The target is an EthD domain-containing protein from Hypericibacter; the sequence shown may be only one of its domains. Its binding site is rich in arginine, with a few acidic residues and small greasy patches between them. A binder must answer the positive charge without wasting its nonpolar contacts. All structures here are computed models, and every verdict on binding comes from scoring those models, not from an experiment.

Target sequence: MLKLVVVCHRREGWSRERFRRYFREVHGPLATAIPHVTRYVQNFVEPDEIEGDPPWDAVIEFWFADRAAYDAAWASPEGRRAAGDNPNCMDMARTSWGLVDEVVVRG

Starting binder sequence: SQEELKKEAFEELYESNFVKSGKKPAPPEKVKKFLEDWLKKNKDKIDEEFKELLNIIIKMYEFQEEDVTPEQIRNIFKTMFGDKKVYDEIYNQ

Computed backbone of the complex, before any changes:
Amino acid sequence: MLKLVVVCHRREGWSRERFRRYFREVHGPLATAIPHVTRYVQNFVEPDEIEGDPPWDAVIEFWFADRAAYDAAWASPEGRRAAGDNPNCMDMARTSWGLVDEVVVRG
Amino acid sequence: SQEELKKEAFEELYESNFVKSGKKPAPPEKVKKFLEDWLKKNKDKIDEEFKELLNIIIKMYEFQEEDVTPEQIRNIFKTMFGDKKVYDEIYNQ
């Protein structure tokens, strides 16, 4: 099992509301079409008056069976479409991603 | 063919919204309206994937406040319908 985490920063000039709506209505459908993704989760910032908001706007999670599935997903036409949409809604200079070792301590 | 229809969609959009203005950015509402009209006219000729992707492009322009540049349109077509030379050739005319 392989997990990809994307820490998203919204496009310059956009509110979080516009970013969330675009992500749900445009980017999400593109990402949902990617083959070999076993689970896909969008995590949007929830306002916190006490602790304040994080410097990022969303955390996106993708699960894959293995490295071959991961590589095939991003090589696919659907994967390229979804990745190609990133600059339309994200600040690419600030957005980052990486593979993680998911350890479930309490389920 | 589906590929020829994709080329025609881009070519007609580009001619209608950008050539007359000297390649100046166009209001997103006009670009969106053009695509909606094109889709309505051609819905019986295009396959389901083409319809779905075109509707996504139409939805994209609901979110854009800035005028749409001809480069943005070329890039969206290349992203959604494939990185084809024909879009660059039309763009560069």

The starting 93-residue minibinder used helices 3 and 4. On helix 3, binder Phe63 lay against target Arg21, Tyr22, Glu25 and Val26, while its backbone hydrogen-bonded to target Arg18. Binder Lys59 paired with target Glu25, and Leu53 and Ile56 covered target Arg81 and Leu30. On helix 4, Thr79 and Met80 met the target around Arg81. In the loop between, Glu65 and Glu66 formed salt bridges with target Arg18 and Arg11. This design was the first "current lead".

## Step 1: Three sites on helix 3

The mutations were L53M + K59L + F63M. Leu53 touched target Arg81, Lys59 paired with Glu25 and lay on Val26, and Phe63 filled the groove around Tyr22. The variant was predicted to bind far more weakly, so the lead stayed unchanged. The model gave no trustworthy placement of the binder. One likely factor is that leucine, being uncharged, cannot pair with target Glu25.

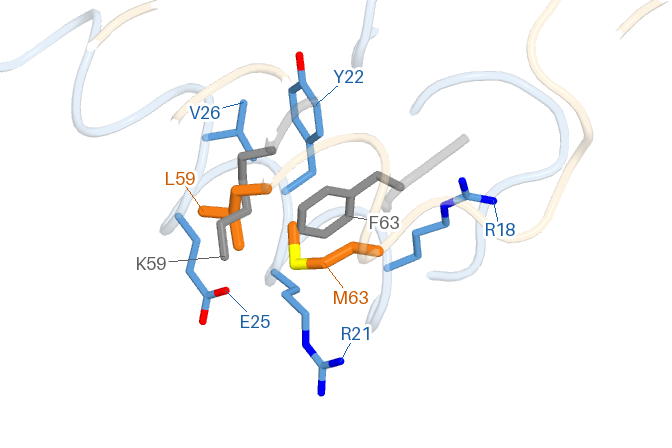
F63M and K59L, with old side chains gray, new ones orange and target residues Arg18, Arg21, Tyr22, Glu25 and Val26 blue. The close-ups each come from a single predicted structure, whose polar contacts are dashed; the discussion ignores those that don't recur across predictions.

## Step 2: Helix 3 and helix 4 together

K59F + F63M + M80E changed the same lysine and phenylalanine, plus Met80, which lay on target Leu30 and Arg81 and hydrogen-bonded to Arg81 through its backbone. Again the variant was predicted to bind far more weakly, and it was dropped. No reliable interface emerged. Glutamate might have suited Arg81, but it is probably a poor partner for nonpolar Leu30.

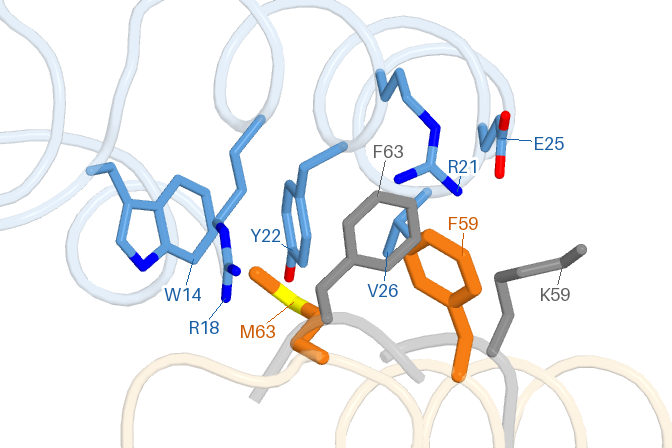
F63M and K59F laid onto the earlier design's pose, near target Trp14, Arg18, Arg21, Tyr22, Glu25 and Val26.

## Step 3: Smaller and more polar side chains

L53Y + K59A + F63Q put an aromatic ring opposite target Arg81, shortened the lysine facing Glu25, and replaced the phenylalanine beside Tyr22 with a polar amide. Much weaker binding was predicted, and the current lead stood. The binder's position could not be modelled with confidence. Glutamine is less suited than phenylalanine to nonpolar contact, which may have contributed.

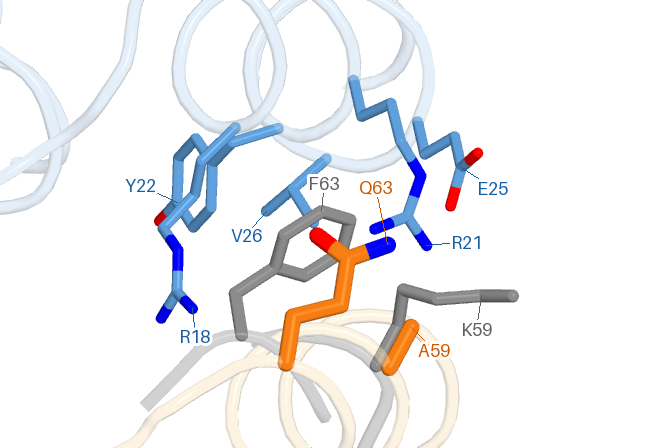
F63Q and K59A laid onto the earlier design's pose, near target Arg18, Arg21, Tyr22, Glu25 and Val26.

## Step 4: Helix 3, the loop and helix 4

The mutations were M60I + Q64L + N75Y. Met60 lay on target Tyr22 and Val26; Gln64 and Asn75 had no steady contact. This variant was predicted to bind more tightly and became the current lead, carrying all three changes. Ile60 kept Tyr22 but lost Val26, and Leu64 made only slight contact with Arg11, Trp14 and Asn88. Tyr75 lay on Gly84 and hydrogen-bonded to its backbone. The larger tyrosine probably helped by reaching a surface asparagine had not, though the three effects cannot be separated.

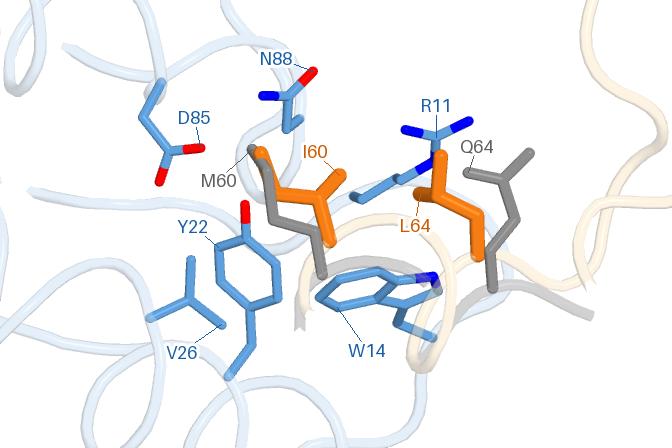
M60I and Q64L, near target Arg11, Trp14, Tyr22, Val26, Asp85 and Asn88.

## Step 5: The upper contacts of helix 3

In L53E + I56S, an acid replaced the leucine on target Arg81, and a small polar residue replaced the isoleucine on Leu30. The pair was predicted to bind more weakly, leaving the lead in place. Glu53 did form a salt bridge with Arg81, but Ser56 hardly met Leu30, and the bridges from Lys59 to Glu25 and Glu66 to Arg11 disappeared. The new charge pair apparently did not repay these losses.

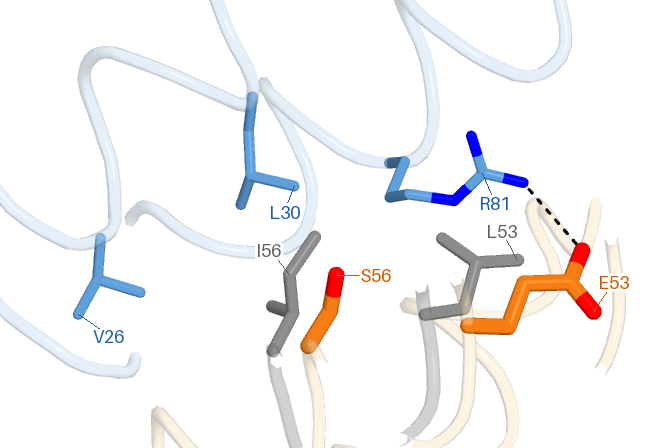
L53E and I56S, near target Val26, Leu30 and Arg81.

## Step 6: Two nonpolar replacements

L53M + F63I kept both sites nonpolar. Leu53 touched target Arg81; in the current lead, Phe63 reached Trp14 as well as Arg21, Tyr22, Glu25 and Val26. The prediction was far weaker binding, and the lead was retained. Met53 still covered Arg81, but Ile63 kept only Arg21, and the whole pose shifted. Isoleucine lacks the aromatic ring, a plausible reason for the lost contacts.

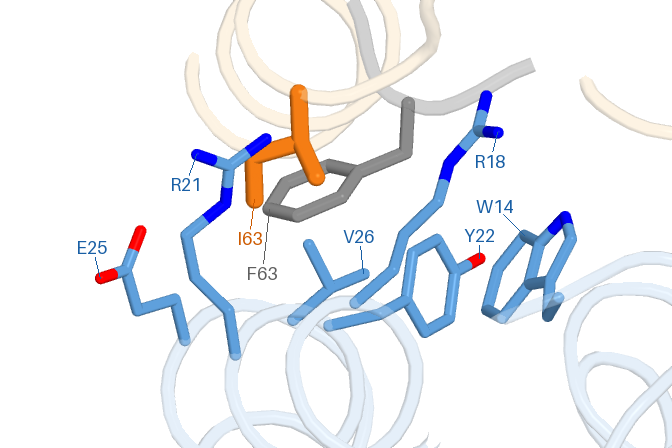
F63I, near target Trp14, Arg18, Arg21, Tyr22, Glu25 and Val26.

## Step 7: Helix 3 and an acidic loop residue

I60F + E65I enlarged the side chain on target Tyr22 and removed the acid that paired with Arg18. The variant was predicted to bind far more weakly and was set aside. Its interface could not be placed with confidence. Isoleucine cannot form a salt bridge with Arg18, a likely part of the cost.

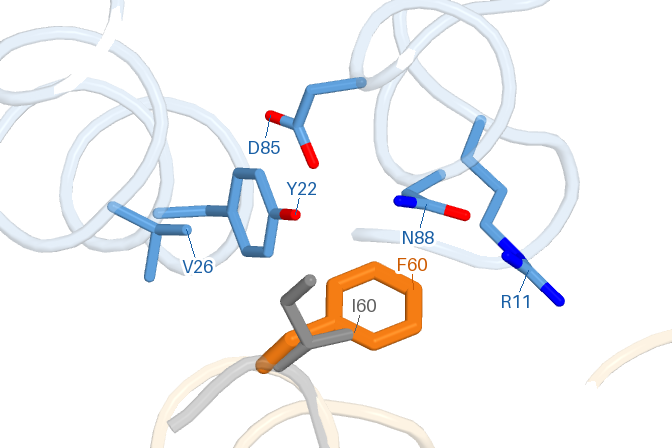
I60F laid onto the earlier design's pose, near target Arg11, Tyr22, Val26, Asp85 and Asn88.

## Step 8: The end of helix 3 and its neighbor

F63E + L64F moved an acid into the Phe63 site and an aromatic ring into the next position, where Leu64 only grazed target Arg11, Trp14 and Asn88. Would nearby arginines welcome the acid? Binding was predicted to be much weaker, so the lead did not change, and no dependable pose was found. Glutamate may have been disfavored by Glu25, which bears the same charge.

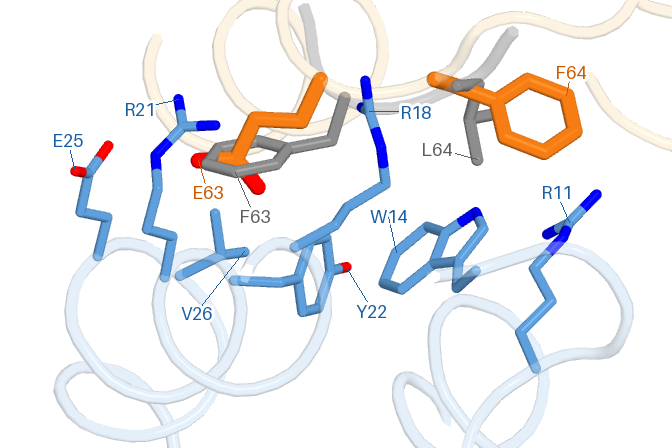
F63E and L64F laid onto the earlier design's pose, near target Arg11, Trp14, Arg18, Arg21, Tyr22, Glu25 and Val26.

## Step 9: Two larger aromatics

I60F + T79Y enlarged a residue on target Tyr22 and another on Arg81 and Gly84. The result was predicted to bind more weakly, and the lead was kept. Yet Phe60 gained Asn88, while Tyr79 gained contact with Asp85 and hydrogen bonds to Asp85 and Asn88. Phe63 lost Trp14. That loss may matter, but the contact list does not clearly explain the result.

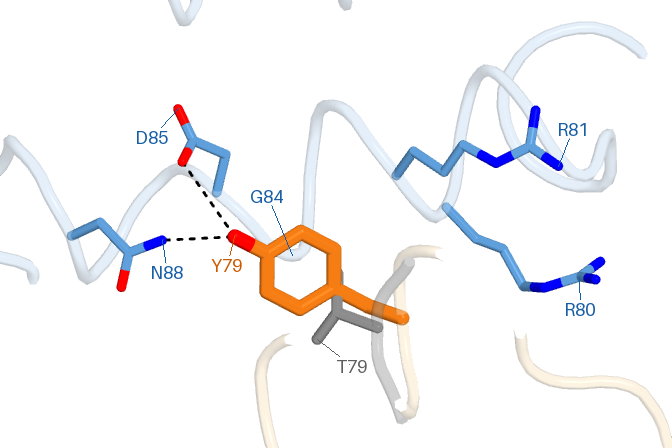
T79Y, near target Arg80, Arg81, Gly84, Asp85 and Asn88.

## Step 10: A charge gained and a ring removed

I60R + F63V placed a long cation by target Tyr22 and shrank the central phenylalanine. Predicted binding was about the same, so the current lead was not replaced. Arg60 touched Tyr22, Val26 and Asn88 and hydrogen-bonded to Tyr22, but sat near like-charged Arg11. Val63 kept only Arg21 and Tyr22, and Glu66 lost its bridge to Arg11. Gains from the arginine may have offset the smaller contact at 63.

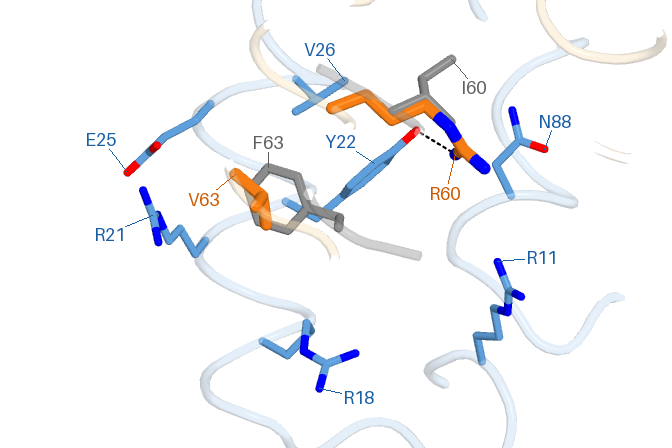
F63V and I60R, near target Arg11, Arg18, Arg21, Tyr22, Glu25, Val26 and Asn88.

## Step 11: Reversing the charge at 59

K59D + L64Q replaced the lysine paired with target Glu25 by an acid, and the lightly touching Leu64 by a polar amide. It was predicted to bind far more weakly, and neither mutation was kept. The model did not settle on an interface. Aspartate and Glu25 carry like charges, so repulsion is a reasonable suspect.

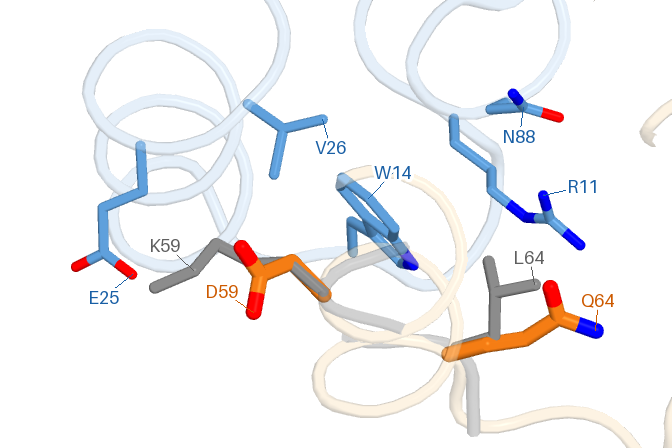
K59D and L64Q laid onto the earlier design's pose, near target Arg11, Trp14, Glu25, Val26 and Asn88.

## Step 12: A longer acid at 59

I56T + K59E changed the isoleucine on target Leu30 to a more polar residue and again set an acid opposite Glu25. Far weaker binding was predicted; the lead remained as before. Here too the pose was unreliable. Like charges at 59 and Glu25 offer a probable explanation, though threonine's polarity near Leu30 could also have counted.

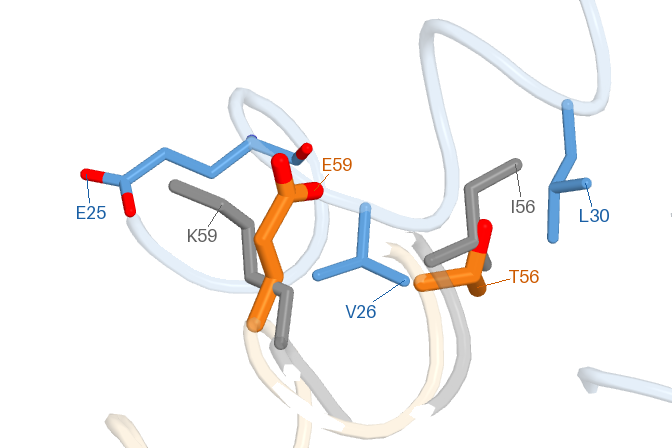
I56T and K59E laid onto the earlier design's pose, near target Glu25, Val26 and Leu30.

## Step 13: Helix 3, the loop and helix 4 again

L53Y + E66R + Y75D altered the leucine on target Arg81, the acid paired with Arg11, and the tyrosine on Gly84. The variant was predicted to bind far more weakly and was discarded. No secure placement resulted. Arginine at 66 would bring a like charge toward Arg11, one possible cause among three changes.

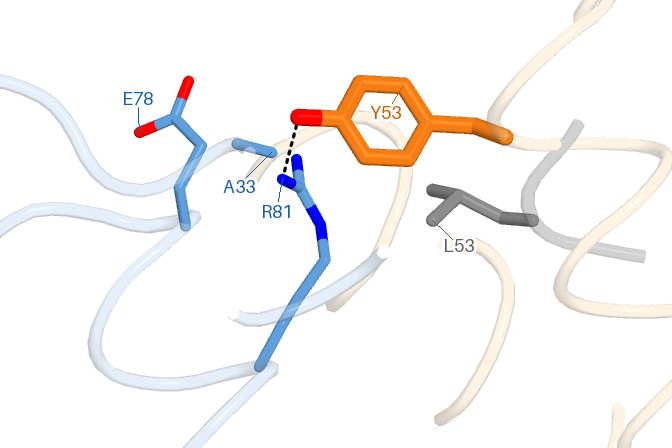
L53Y, near target Ala33, Glu78 and Arg81.

## Step 14: Two sites away from the target

A9F + K84S changed Ala9 on helix 1 and Lys84 in a loop, neither in steady contact with the target. The pair was predicted to bind more tightly, and both mutations joined the current lead. The new residues still made no steady contact. Elsewhere, Tyr75 reached target Pro87 and Asp83 paired with Arg80, while Lys59 and Glu66 lost their salt bridges. These mixed changes do not establish why the prediction improved.

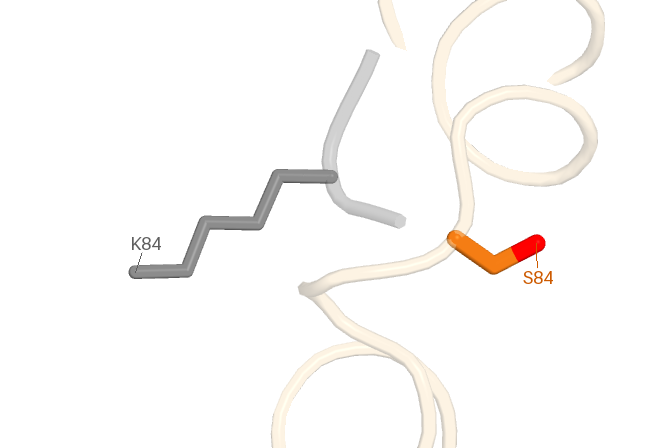
K84S, with the old binder laid onto the new pose and no target residue close enough to be drawn.

## Step 15: The loop and helix 4

E65P + Y75G + M80Y removed the acid paired with target Arg18 and the tyrosine on Gly84 and Pro87, and put a ring in place of Met80 on Leu30 and Arg81. Binding was predicted to be far weaker, and the lead held. Tyr80 kept those contacts and hydrogen-bonded to Asp85, but Pro65 only brushed Trp14 and Gly75 touched nothing steadily. Glycine has no side chain to replace tyrosine's contacts, a likely contributor.

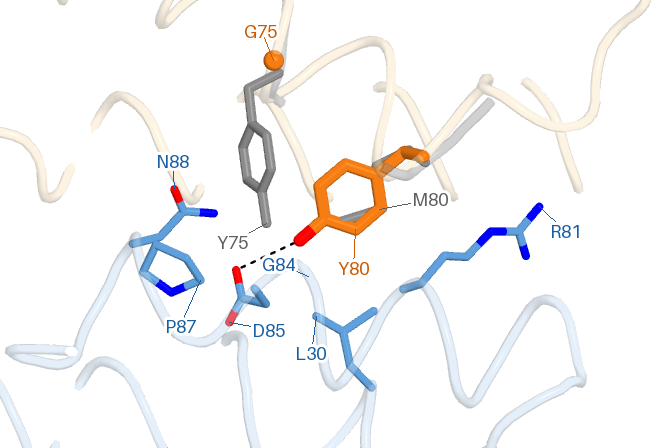
M80Y and Y75G, near target Leu30, Arg81, Gly84, Asp85, Pro87 and Asn88.

## Step 16: Two tyrosines outside the interface

Y61L + Y91F changed residues on helices 3 and 5 that had no steady target contact. The variant was predicted to bind more tightly and became the current lead. Neither new side chain touched the target, so direct contacts do not explain the gain. Both mutations removed a hydroxyl group, which may have suited the binder's own packing.

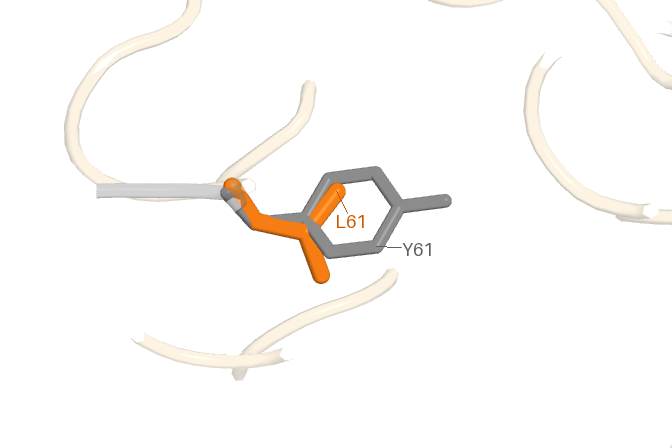
Y61L, with no target residue close enough to be drawn.

## The final design

The last lead was the best overall, combining M60I + Q64L + N75Y + A9F + K84S + Y61L + Y91F. It was predicted to bind far more tightly than the starting design, with a confidently modelled interface.

Final binder sequence: SQEELKKEFFEELYESNFVKSGKKPAPPEKVKKFLEDWLKKNKDKIDEEFKELLNIIIKILEFLEEDVTPEQIRYIFKTMFGDSKVYDEIFNQ

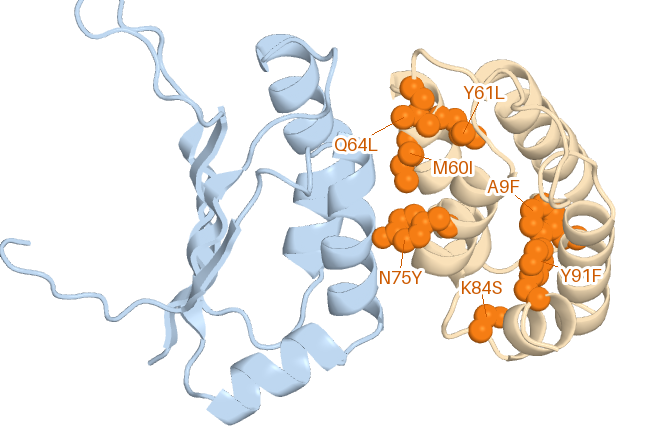
The whole final complex, with the target pale blue, the binder pale orange and the side chains that differ from the start shown as orange spheres.

## What this target wants from a binder

The predictions favored a nonpolar ridge on helix 3, flanked by well-placed acids. At binder position 63, phenylalanine served best, spanning target Trp14, Arg21, Tyr22, Glu25 and Val26. Methionine, glutamine, isoleucine and glutamate all appeared in much weaker variants; valine held level only alongside I60R. Leu53 and Ile56 suited Arg81 and Leu30, and polar replacements at 56 accompanied losses. Position 60 was more tolerant: isoleucine was kept, and arginine remained possible.

Among the acids, Glu65 matched Arg18, and both uncharged replacements came in much weaker variants. In the final model, Glu49 and Asp83 also paired with Arg81 and Arg80. Lysine was the safest choice at 59, and acids facing Glu25 are best avoided, but its salt bridge was not essential, since the lead improved after losing it.

On helix 4, Tyr75 suited Gly84 and Pro87, Met80 suited Leu30 and Arg81, and compact Thr79 was preferred to tyrosine in the one pairing tried. Most mutations were tested together, so these preferences remain provisional. Finally, changes outside the interface accompanied two predicted gains, so a binder's supporting residues deserve attention too.